Designing a minibinder against a Sphingomonas RelE/ParE family toxin

A binder at this site has to cover exposed hydrophobic side chains on a set of β-strands while accommodating the acidic and basic residues around them. Burying the greasy surface is favorable, but stripping water from nearby polar groups is costly unless they find new partners. The target is a type II toxin-antitoxin system RelE/ParE family toxin from Sphingomonas, and the binder is a helical protein of 80 residues.

Target sequence: MAEVVWVGAATDQLVAIAAYIRQFNPKAADETAAKLRSLANSLSTLPRRGRPATADTRELTSVRPYIIRYRVSADGELVIILSVRHSRRRAS

Starting binder: MEKEIADALADVSVKTAKKIIKEFAKDEEEARTLLREGFNFSVEKGKIKTGDKEKAIREYKKKFSKVAKELGVEVVFEAQ

This is the structural model for those sequences.
Amino acid sequence: MAEVVWVGAATDQLVAIAAYIRQFNPKAADETAAKLRSLANSLSTLPRRGRPATADTRELTSVRPYIIRYRVSADGELVIILSVRHSRRRAS
Amino acid sequence: MEKEIADALADVSVKTAKKIIKEFAKDEEEARTLLREGFNFSVEKGKIKTGDKEKAIREYKKKFSKVAKELGVEVVFEAQ
Repeated sequence: MAEVVWVGAATDQLVAIAAYIRQFNPKAADETAAKLRSLANSLSTLPRRGRPATADTRELTSVRPYIIRYRVSADGELVIILSVRHSRRRAS
Repeated sequence: MEKEIADALADVSVKTAKKIIKEFAKDEEEARTLLREGFNFSVEKGKIKTGDKEKAIREYKKKFSKVAKELGVEVVFEAQ
């Protein structure tokens, strides 16, 4: 199984997403954050299942409208979670 | 790209840091760069978390020196 590592920026983005949603729906904020964290951490198995993206990265898109961007080591034993963003915002 | 990888080094064990550097550094010079940047990120995070810059420097010098030694890479860690 692959080890899943979050960069600080990705963790901050998840926290920011939850904080934004909480202004409107605290229950949805908690549910969305939990779904995104669980989805990213599920990359410990079959880590290459996300769609290919730029610069040798991959994306998970199943928790709409959010996109998890990540990299997988060549041996498949390490996953680095690079960002969590809203699909209507460009990665930068 | 190297900054994202260096950021990941801050939050992992010595064993995992070695694995990351072995996987993502193309050569010895890039490994030194990742080690330096990982150290810098770690010290900054530790300083913010605890307010004790000198403790963070000591702690992360130990960690990153161990990673460098186990990789067989010579590198000097300079605090800000």

All structures and effects described here come from computation, and none has been confirmed by experiment.

The starting binder meets the target's Val5, Val7, Leu78, Ile80 and Leu82, and the polar residues around them, mainly through its first two helices. Each step mutates the baseline, meaning the best design so far, and is compared with it. Mutations always refer to the binder.

Step 1 is p.Glu23Lys + p.Glu37Gln + p.Glu44Ser. Glu23, in helix 2, lies against the target's Ser73 and Ala74 and hydrogen-bonds to the Ala74 backbone, while the two helix 3 glutamates have no lasting target contact. Predicted affinity is essentially unchanged, and the baseline stays. Lys23 forms salt bridges with the target's Asp75 and Glu77 and touches Leu78, but the binder's Thr16 loses target Glu3 and its Val12 loses target Val5. The gains and losses may cancel.

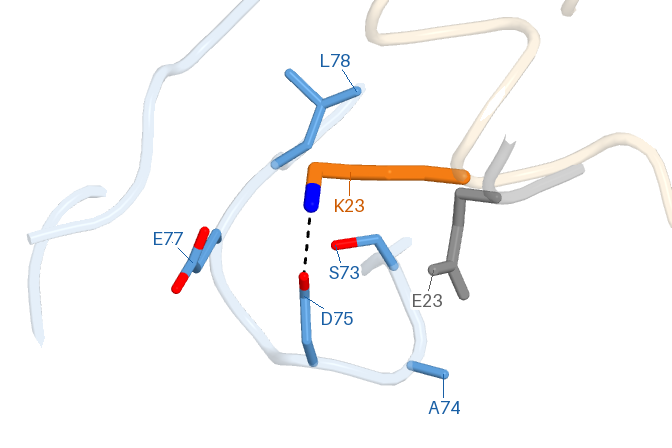
Position 23 in p.Glu23Lys beside the target's Ser73, Ala74, Asp75, Glu77 and Leu78, with the old side chain gray, the new one orange and target residues blue. Here and below, any dashes link polar atoms that lie close in one sampled model; the description keeps to bonds found in a majority of the models.

Step 2, p.Thr16Lys, replaces a helix 2 threonine that rests against the target's Glu3 and hydrogen-bonds to it. The mutation is predicted to diminish binding. No reliable bound arrangement emerges, so the lysine's contacts are unknown. A positive charge looks attractive beside a glutamate, but a long side chain may fit poorly where a short one already reaches its partner.

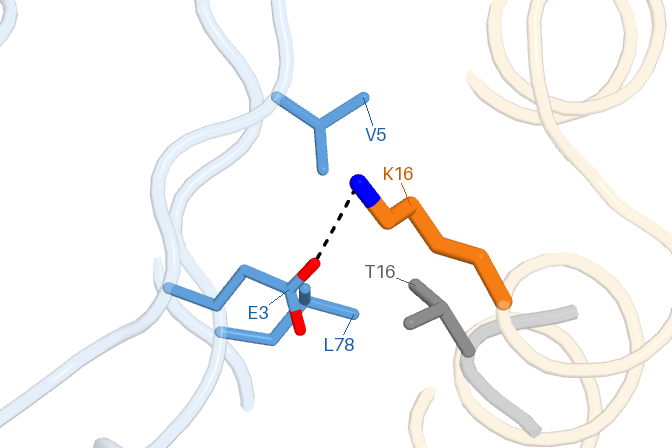
The p.Thr16Lys site with the target's Glu3, Val5 and Leu78.

Step 3 combines p.Ile5Leu + p.Ala8Ser + p.Lys45Met. In helix 1, Ile5 sits on the target's Ile80 and Ala8 grazes Val5, Val7 and Ile80; Lys45, in helix 3, has no persistent partner. Predicted affinity is far lower, and the binder's placement becomes uncertain. Reshaping one side chain and adding a hydroxyl to another could disturb the fit over the hydrophobic strands, though no single mutation can be blamed.

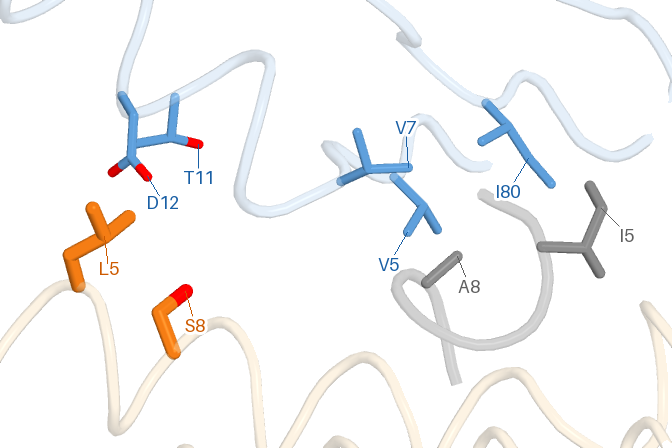
The p.Ile5Leu and p.Ala8Ser sites, overlaid on the baseline pose, with the target's Val5, Val7, Thr11, Asp12 and Ile80.

In step 4 the mutations are p.Glu4Val + p.Ile5Trp + p.Lys19Asn. The binder's Glu4 forms a salt bridge with target Arg69 and leans on Leu82, Ile5 covers target Ile80, and Lys19 brushes target Glu77. Together they are predicted to diminish binding, and the complex cannot be modelled with confidence. Valine cannot keep the salt bridge and tryptophan may crowd the strands, but these effects are not separated.

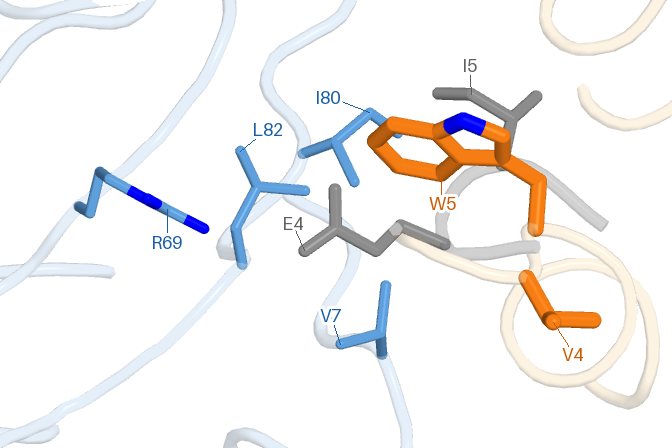
The p.Ile5Trp and p.Glu4Val sites with the target's Val7, Arg69, Ile80 and Leu82.

Step 5, p.Thr16Arg, again replaces the threonine that hydrogen-bonds to the target's Glu3. Predicted affinity is lower, with no dependable pose to inspect. Arginine and lysine thus behave alike here, suggesting that an opposite charge does not make up for losing threonine's compact shape and hydroxyl.

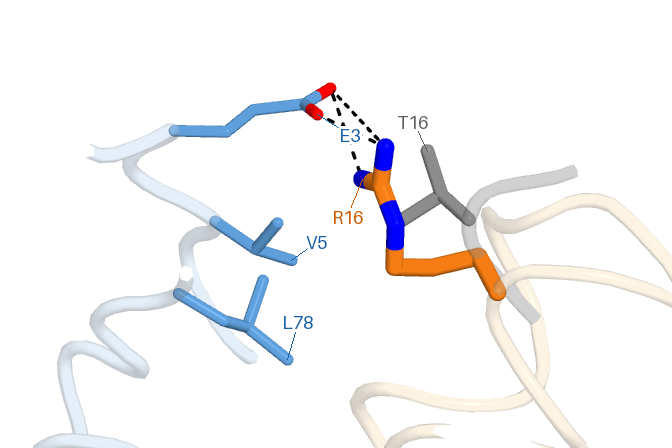
The p.Thr16Arg site with the target's Glu3, Val5 and Leu78.

Step 6 is p.Ala8Glu, at the alanine in light contact with the target's Val5, Val7 and Ile80. This mutation is predicted to diminish binding sharply, and the binder finds no well-defined position. A larger, charged group would probably be forced against hydrophobic surface. Alanine's light contacts may therefore reflect a close approach with little spare room.

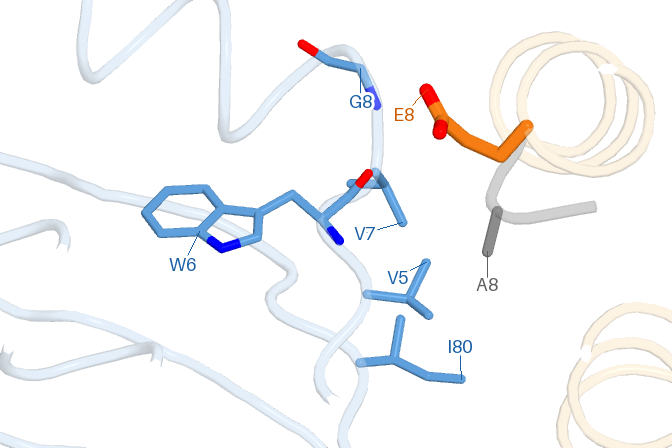
The p.Ala8Glu site with the target's Val5, Trp6, Val7, Gly8 and Ile80.

Step 7 brings p.Glu4Ile + p.Asp11Glu + p.Phe24Gln. Glu4 pairs with the target's Arg69 and touches Leu82, Asp11 occupies a loop without a regular partner, and Phe24, in helix 2, lies on the target's Arg71 and Ile80. Predicted affinity is much lower, and no trustworthy complex results. Removing a salt bridge and an aromatic ring together plausibly costs support from both helices, although the share of each is unknown.

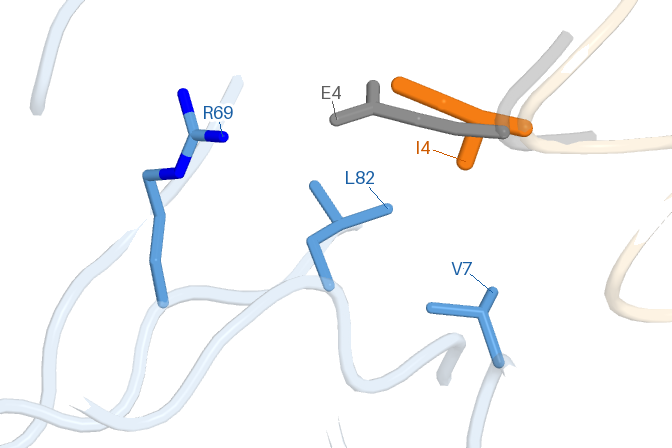
The p.Glu4Ile site with the target's Val7, Arg69 and Leu82.

Step 8, p.Lys19Ala + p.Lys45Met, exchanges one lysine that skims the target's Glu77 and another with no stable contact. The pair is predicted to diminish binding. Neither new residue engages the target, and the binder's Asp7 loses its hydrogen bond to the backbone of target Gly8. Less positive charge near acidic target residues might contribute, but the contacts do not show why that bond goes.

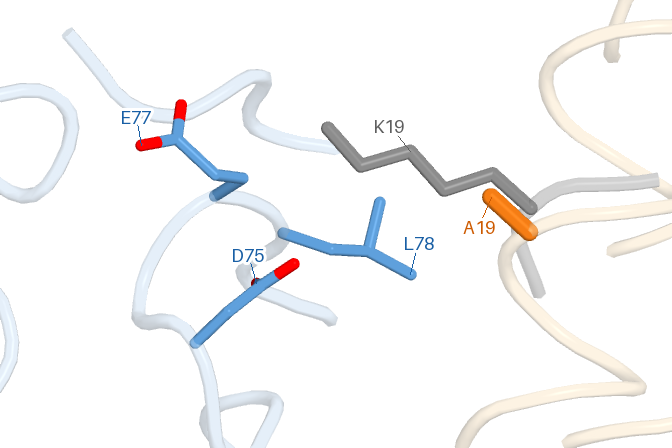
The p.Lys19Ala site with the target's Asp75, Glu77 and Leu78.

Step 9 is p.Ala10Tyr + p.Phe41Leu, in helices 1 and 3, where neither original residue keeps contact with the target. Predicted affinity is higher, and both mutations enter the baseline. The new side chains also stay clear of the target. Elsewhere, the binder's Ala8 settles against target Val7 and its Glu23 stops packing against target Ala74. An adjustment within the binder's fold is possible, but the contacts offer no clear explanation.

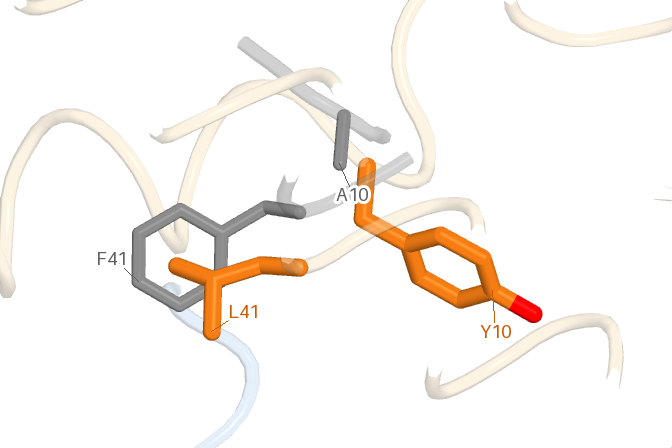
The p.Ala10Tyr and p.Phe41Leu sites, with no target residue close enough to draw.

Step 10, p.Lys45Arg, changes a helix 3 lysine that now just reaches the target's Gly8. It is predicted to boost binding greatly and is carried forward. Arg45 lies against Gly8 and forms a salt bridge with the target's Asp12. The binder's Asp7 gains a backbone-to-backbone hydrogen bond with Gly8, while its Ala8 eases off target Val7. Since the charge is unchanged, the benefit probably comes from arginine's reach and broad guanidinium group, which is well shaped to pair with a carboxylate.

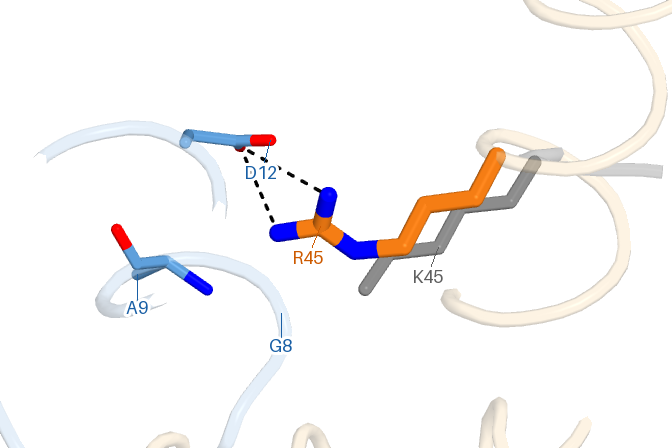
The p.Lys45Arg site with the target's Gly8, Ala9 and Asp12.

Step 11 consists of p.Glu4Leu + p.Ala8Gly + p.Glu23Arg. Glu4 holds the target's Arg69 and Leu82, and Ala8 lightly touches Val5, Trp6, Val7 and Ile80. Glu23 contacts the target's Ser73 and the Ala74 backbone, close to the like charge of Asp75. For this combination, predicted affinity is lower. Arg23 gains a salt bridge with Asp75 and packs against Leu78, but Leu4 makes only glancing contacts and Gly8 of the binder no longer reaches Ile80. The binder's Asp7, Val12 and Thr16 also lose packing. Losses around helix 1, perhaps worsened by glycine's flexibility, may outweigh the new charge pair.

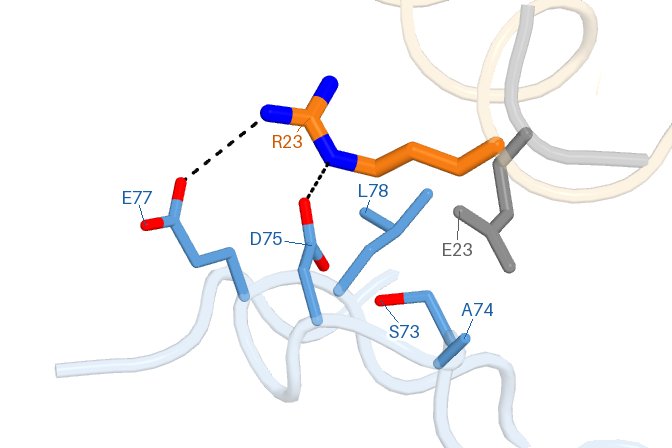
The p.Glu23Arg site with the target's Ser73, Ala74, Asp75, Glu77 and Leu78.

Step 12, p.Lys49Glu, reverses a charge in helix 3 at a residue without a sustained target contact. Predicted affinity is about the same, so the baseline stands. Glu49 finds no partner either, which fits a position outside the interface. The binder's Glu23 is no longer close to target Asp75, with no evident benefit.

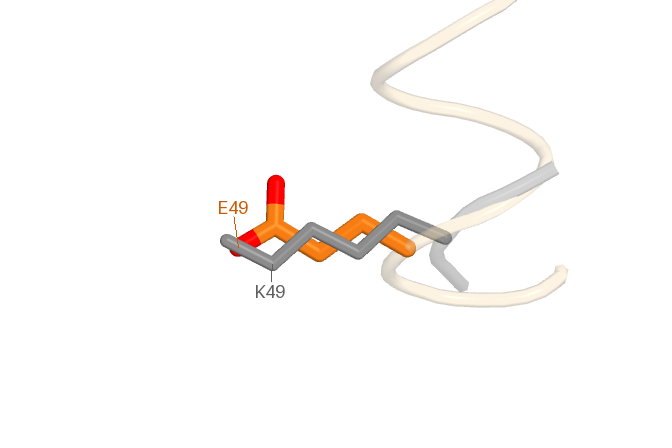
The p.Lys49Glu site, with no target residue near enough to show.

Step 13 is p.Ile48Ala, at another helix 3 residue that does not engage the target. Predicted binding holds level, and the mutation is not kept. Alanine likewise makes no contact, so the interface appears not to depend on this side chain's bulk.

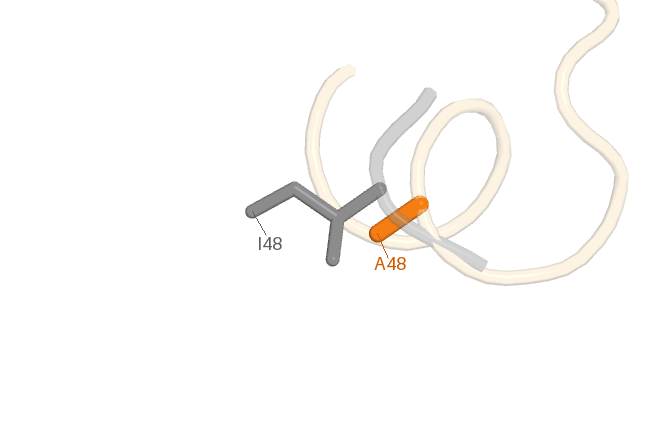
The p.Ile48Ala site, with no target residue in drawing range.

Step 14 is p.Asp7Asn. The helix 1 aspartate nestles against the target's Val7 and Gly8 and hydrogen-bonds to the backbone of Gly8 and Ala9, alongside a main-chain bond to Gly8. Predicted affinity is far lower. Asn7 retains only the main-chain bond, and the binder's Lys19 comes away from target Glu77. The two side chains are nearly the same size, which points to chemistry. A carboxylate can accept hydrogen bonds from the exposed backbone NH groups at the start of the target's helix, and a neutral amide is probably a poor substitute.

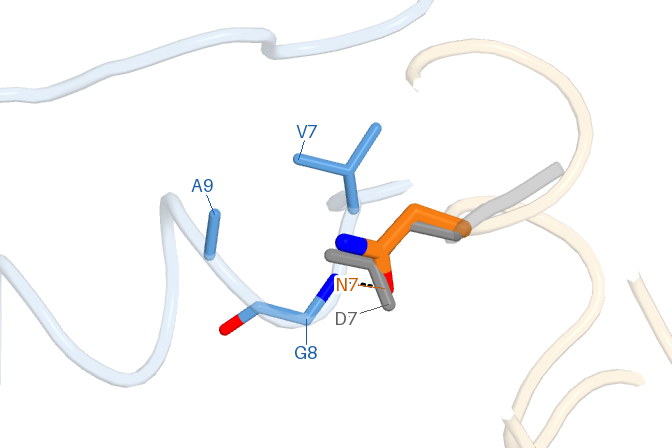
The p.Asp7Asn site with the target's Val7, Gly8 and Ala9.

Step 15 joins p.Asp11Asn + p.Glu23Lys + p.Leu34Ile. Asp11 and the helix 3 residue Leu34 have no consistent target contacts, while Glu23 touches the target's Ser73, bonds to the Ala74 backbone and sits near Asp75. The set is predicted to boost binding and becomes the baseline. Lys23 forms salt bridges with Asp75 and Glu77 and packs against Leu78, and the binder's Phe24 extends onto target Val72 and Leu78. Asn11 and Ile34 remain off the interface, and the binder's Val12, Thr16 and Lys19 each give up some contact. Turning repulsion into attraction is a plausible cause, but the same lysine brings no net gain in step 1, so the accompanying mutations or the different baseline may matter.

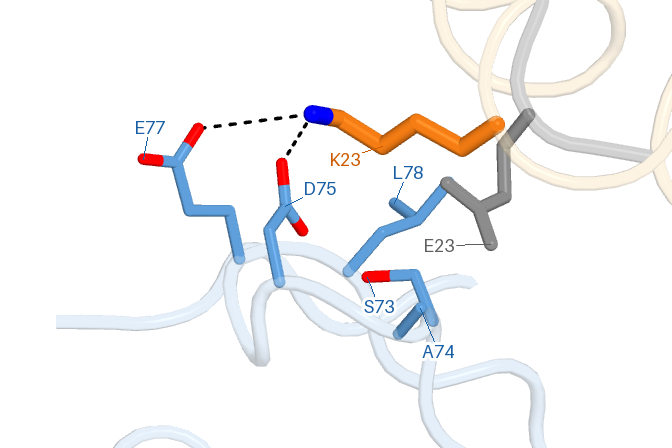
The p.Glu23Lys site with the target's Ser73, Ala74, Asp75, Glu77 and Leu78.

Step 16, p.Ala8Tyr, replaces the alanine that now rests on the target's Ile80. It is predicted to diminish binding severely. Tyr8 touches the target's Val7, Ile80 and Leu82 and hydrogen-bonds to Arg71, but the binder shifts. Its Glu4 leaves target Arg69 and Leu82 for Arg71, and its Ile5 loses Ile80. The ring seems to win its own contacts by displacing its neighbors, consistent with the tight space inferred from glutamate.

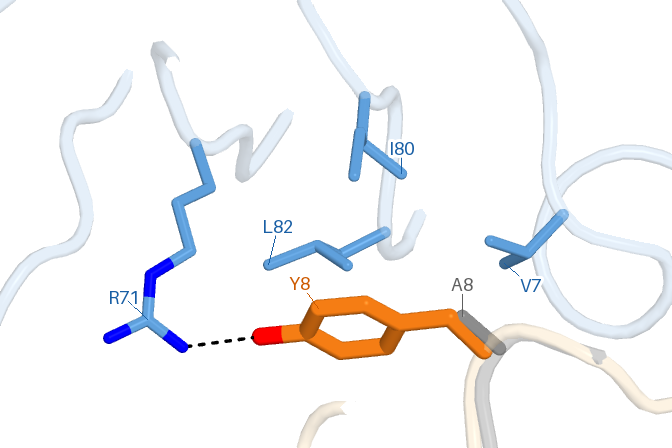
The p.Ala8Tyr site, with the baseline binder overlaid on the variant's pose, and the target's Val7, Arg71, Ile80 and Leu82.

Step 17 is p.Asp7His + p.Ala8Ile + p.Thr16Glu. Asp7 binds the target's backbone at Gly8 and Ala9, Ala8 meets Ile80, and Thr16 hydrogen-bonds to Glu3. Predicted affinity is much lower, and the binding arrangement is unresolved. The set removes the carboxylate at position 7, enlarges position 8 and puts an acid beside target Glu3, any of which could contribute.

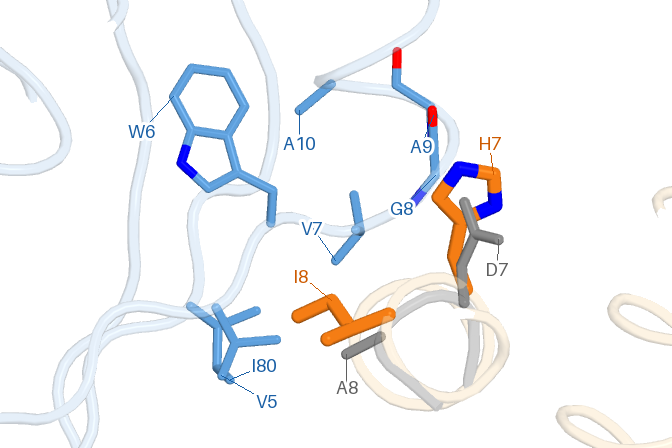
The p.Ala8Ile and p.Asp7His sites, overlaid on the baseline pose, with the target's Val5 through Ala10 and Ile80.

The best design comes from step 15 and carries p.Ala10Tyr + p.Asp11Asn + p.Glu23Lys + p.Leu34Ile + p.Phe41Leu + p.Lys45Arg. Its interface is modelled with confidence, and its predicted affinity is far higher than that of the starting binder.

Best design: MEKEIADALYNVSVKTAKKIIKKFAKDEEEARTILREGFNLSVERGKIKTGDKEKAIREYKKKFSKVAKELGVEVVFEAQ

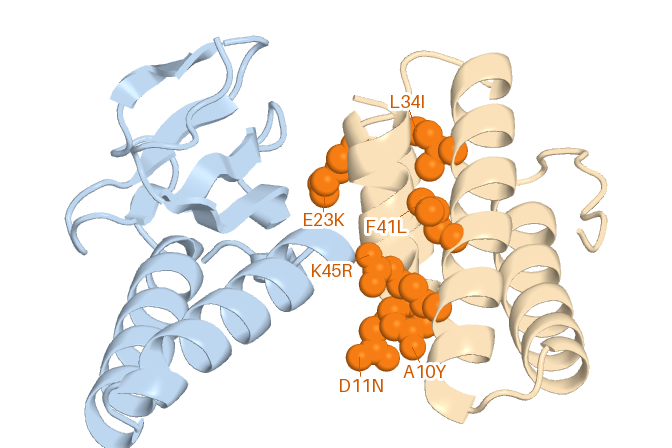
The whole complex, with the target pale blue, the binder pale orange and side chains that differ from the start as orange spheres.

The predictions favor a close-fitting hydrophobic center with specific polar partners around it. The best-supported choices in the binder are aspartate at position 7 for the backbone of target Gly8 and Ala9, arginine at 45 for target Asp12, a small alanine at 8 over target Ile80, and threonine at 16 for target Glu3.

The binder's Ile5, Ile20 and Phe24 cover the target's Ile80, with the latter two also meeting Leu78. At the rim, its Glu4 pairs with target Arg69, Lys19 with Glu3, and Lys23 with Asp75 and Glu77. These choices are less certain, because Ile20 is never varied and the others change only in combinations.

The predictions argue against an amide at position 7, bulk or charge at 8 and long charged side chains at 16. Every set that makes position 4 hydrophobic also has lower predicted affinity, whereas the substitutions at 48 and 49 make little difference. Overall, they favor new contacts that leave helix 1 seated as it is.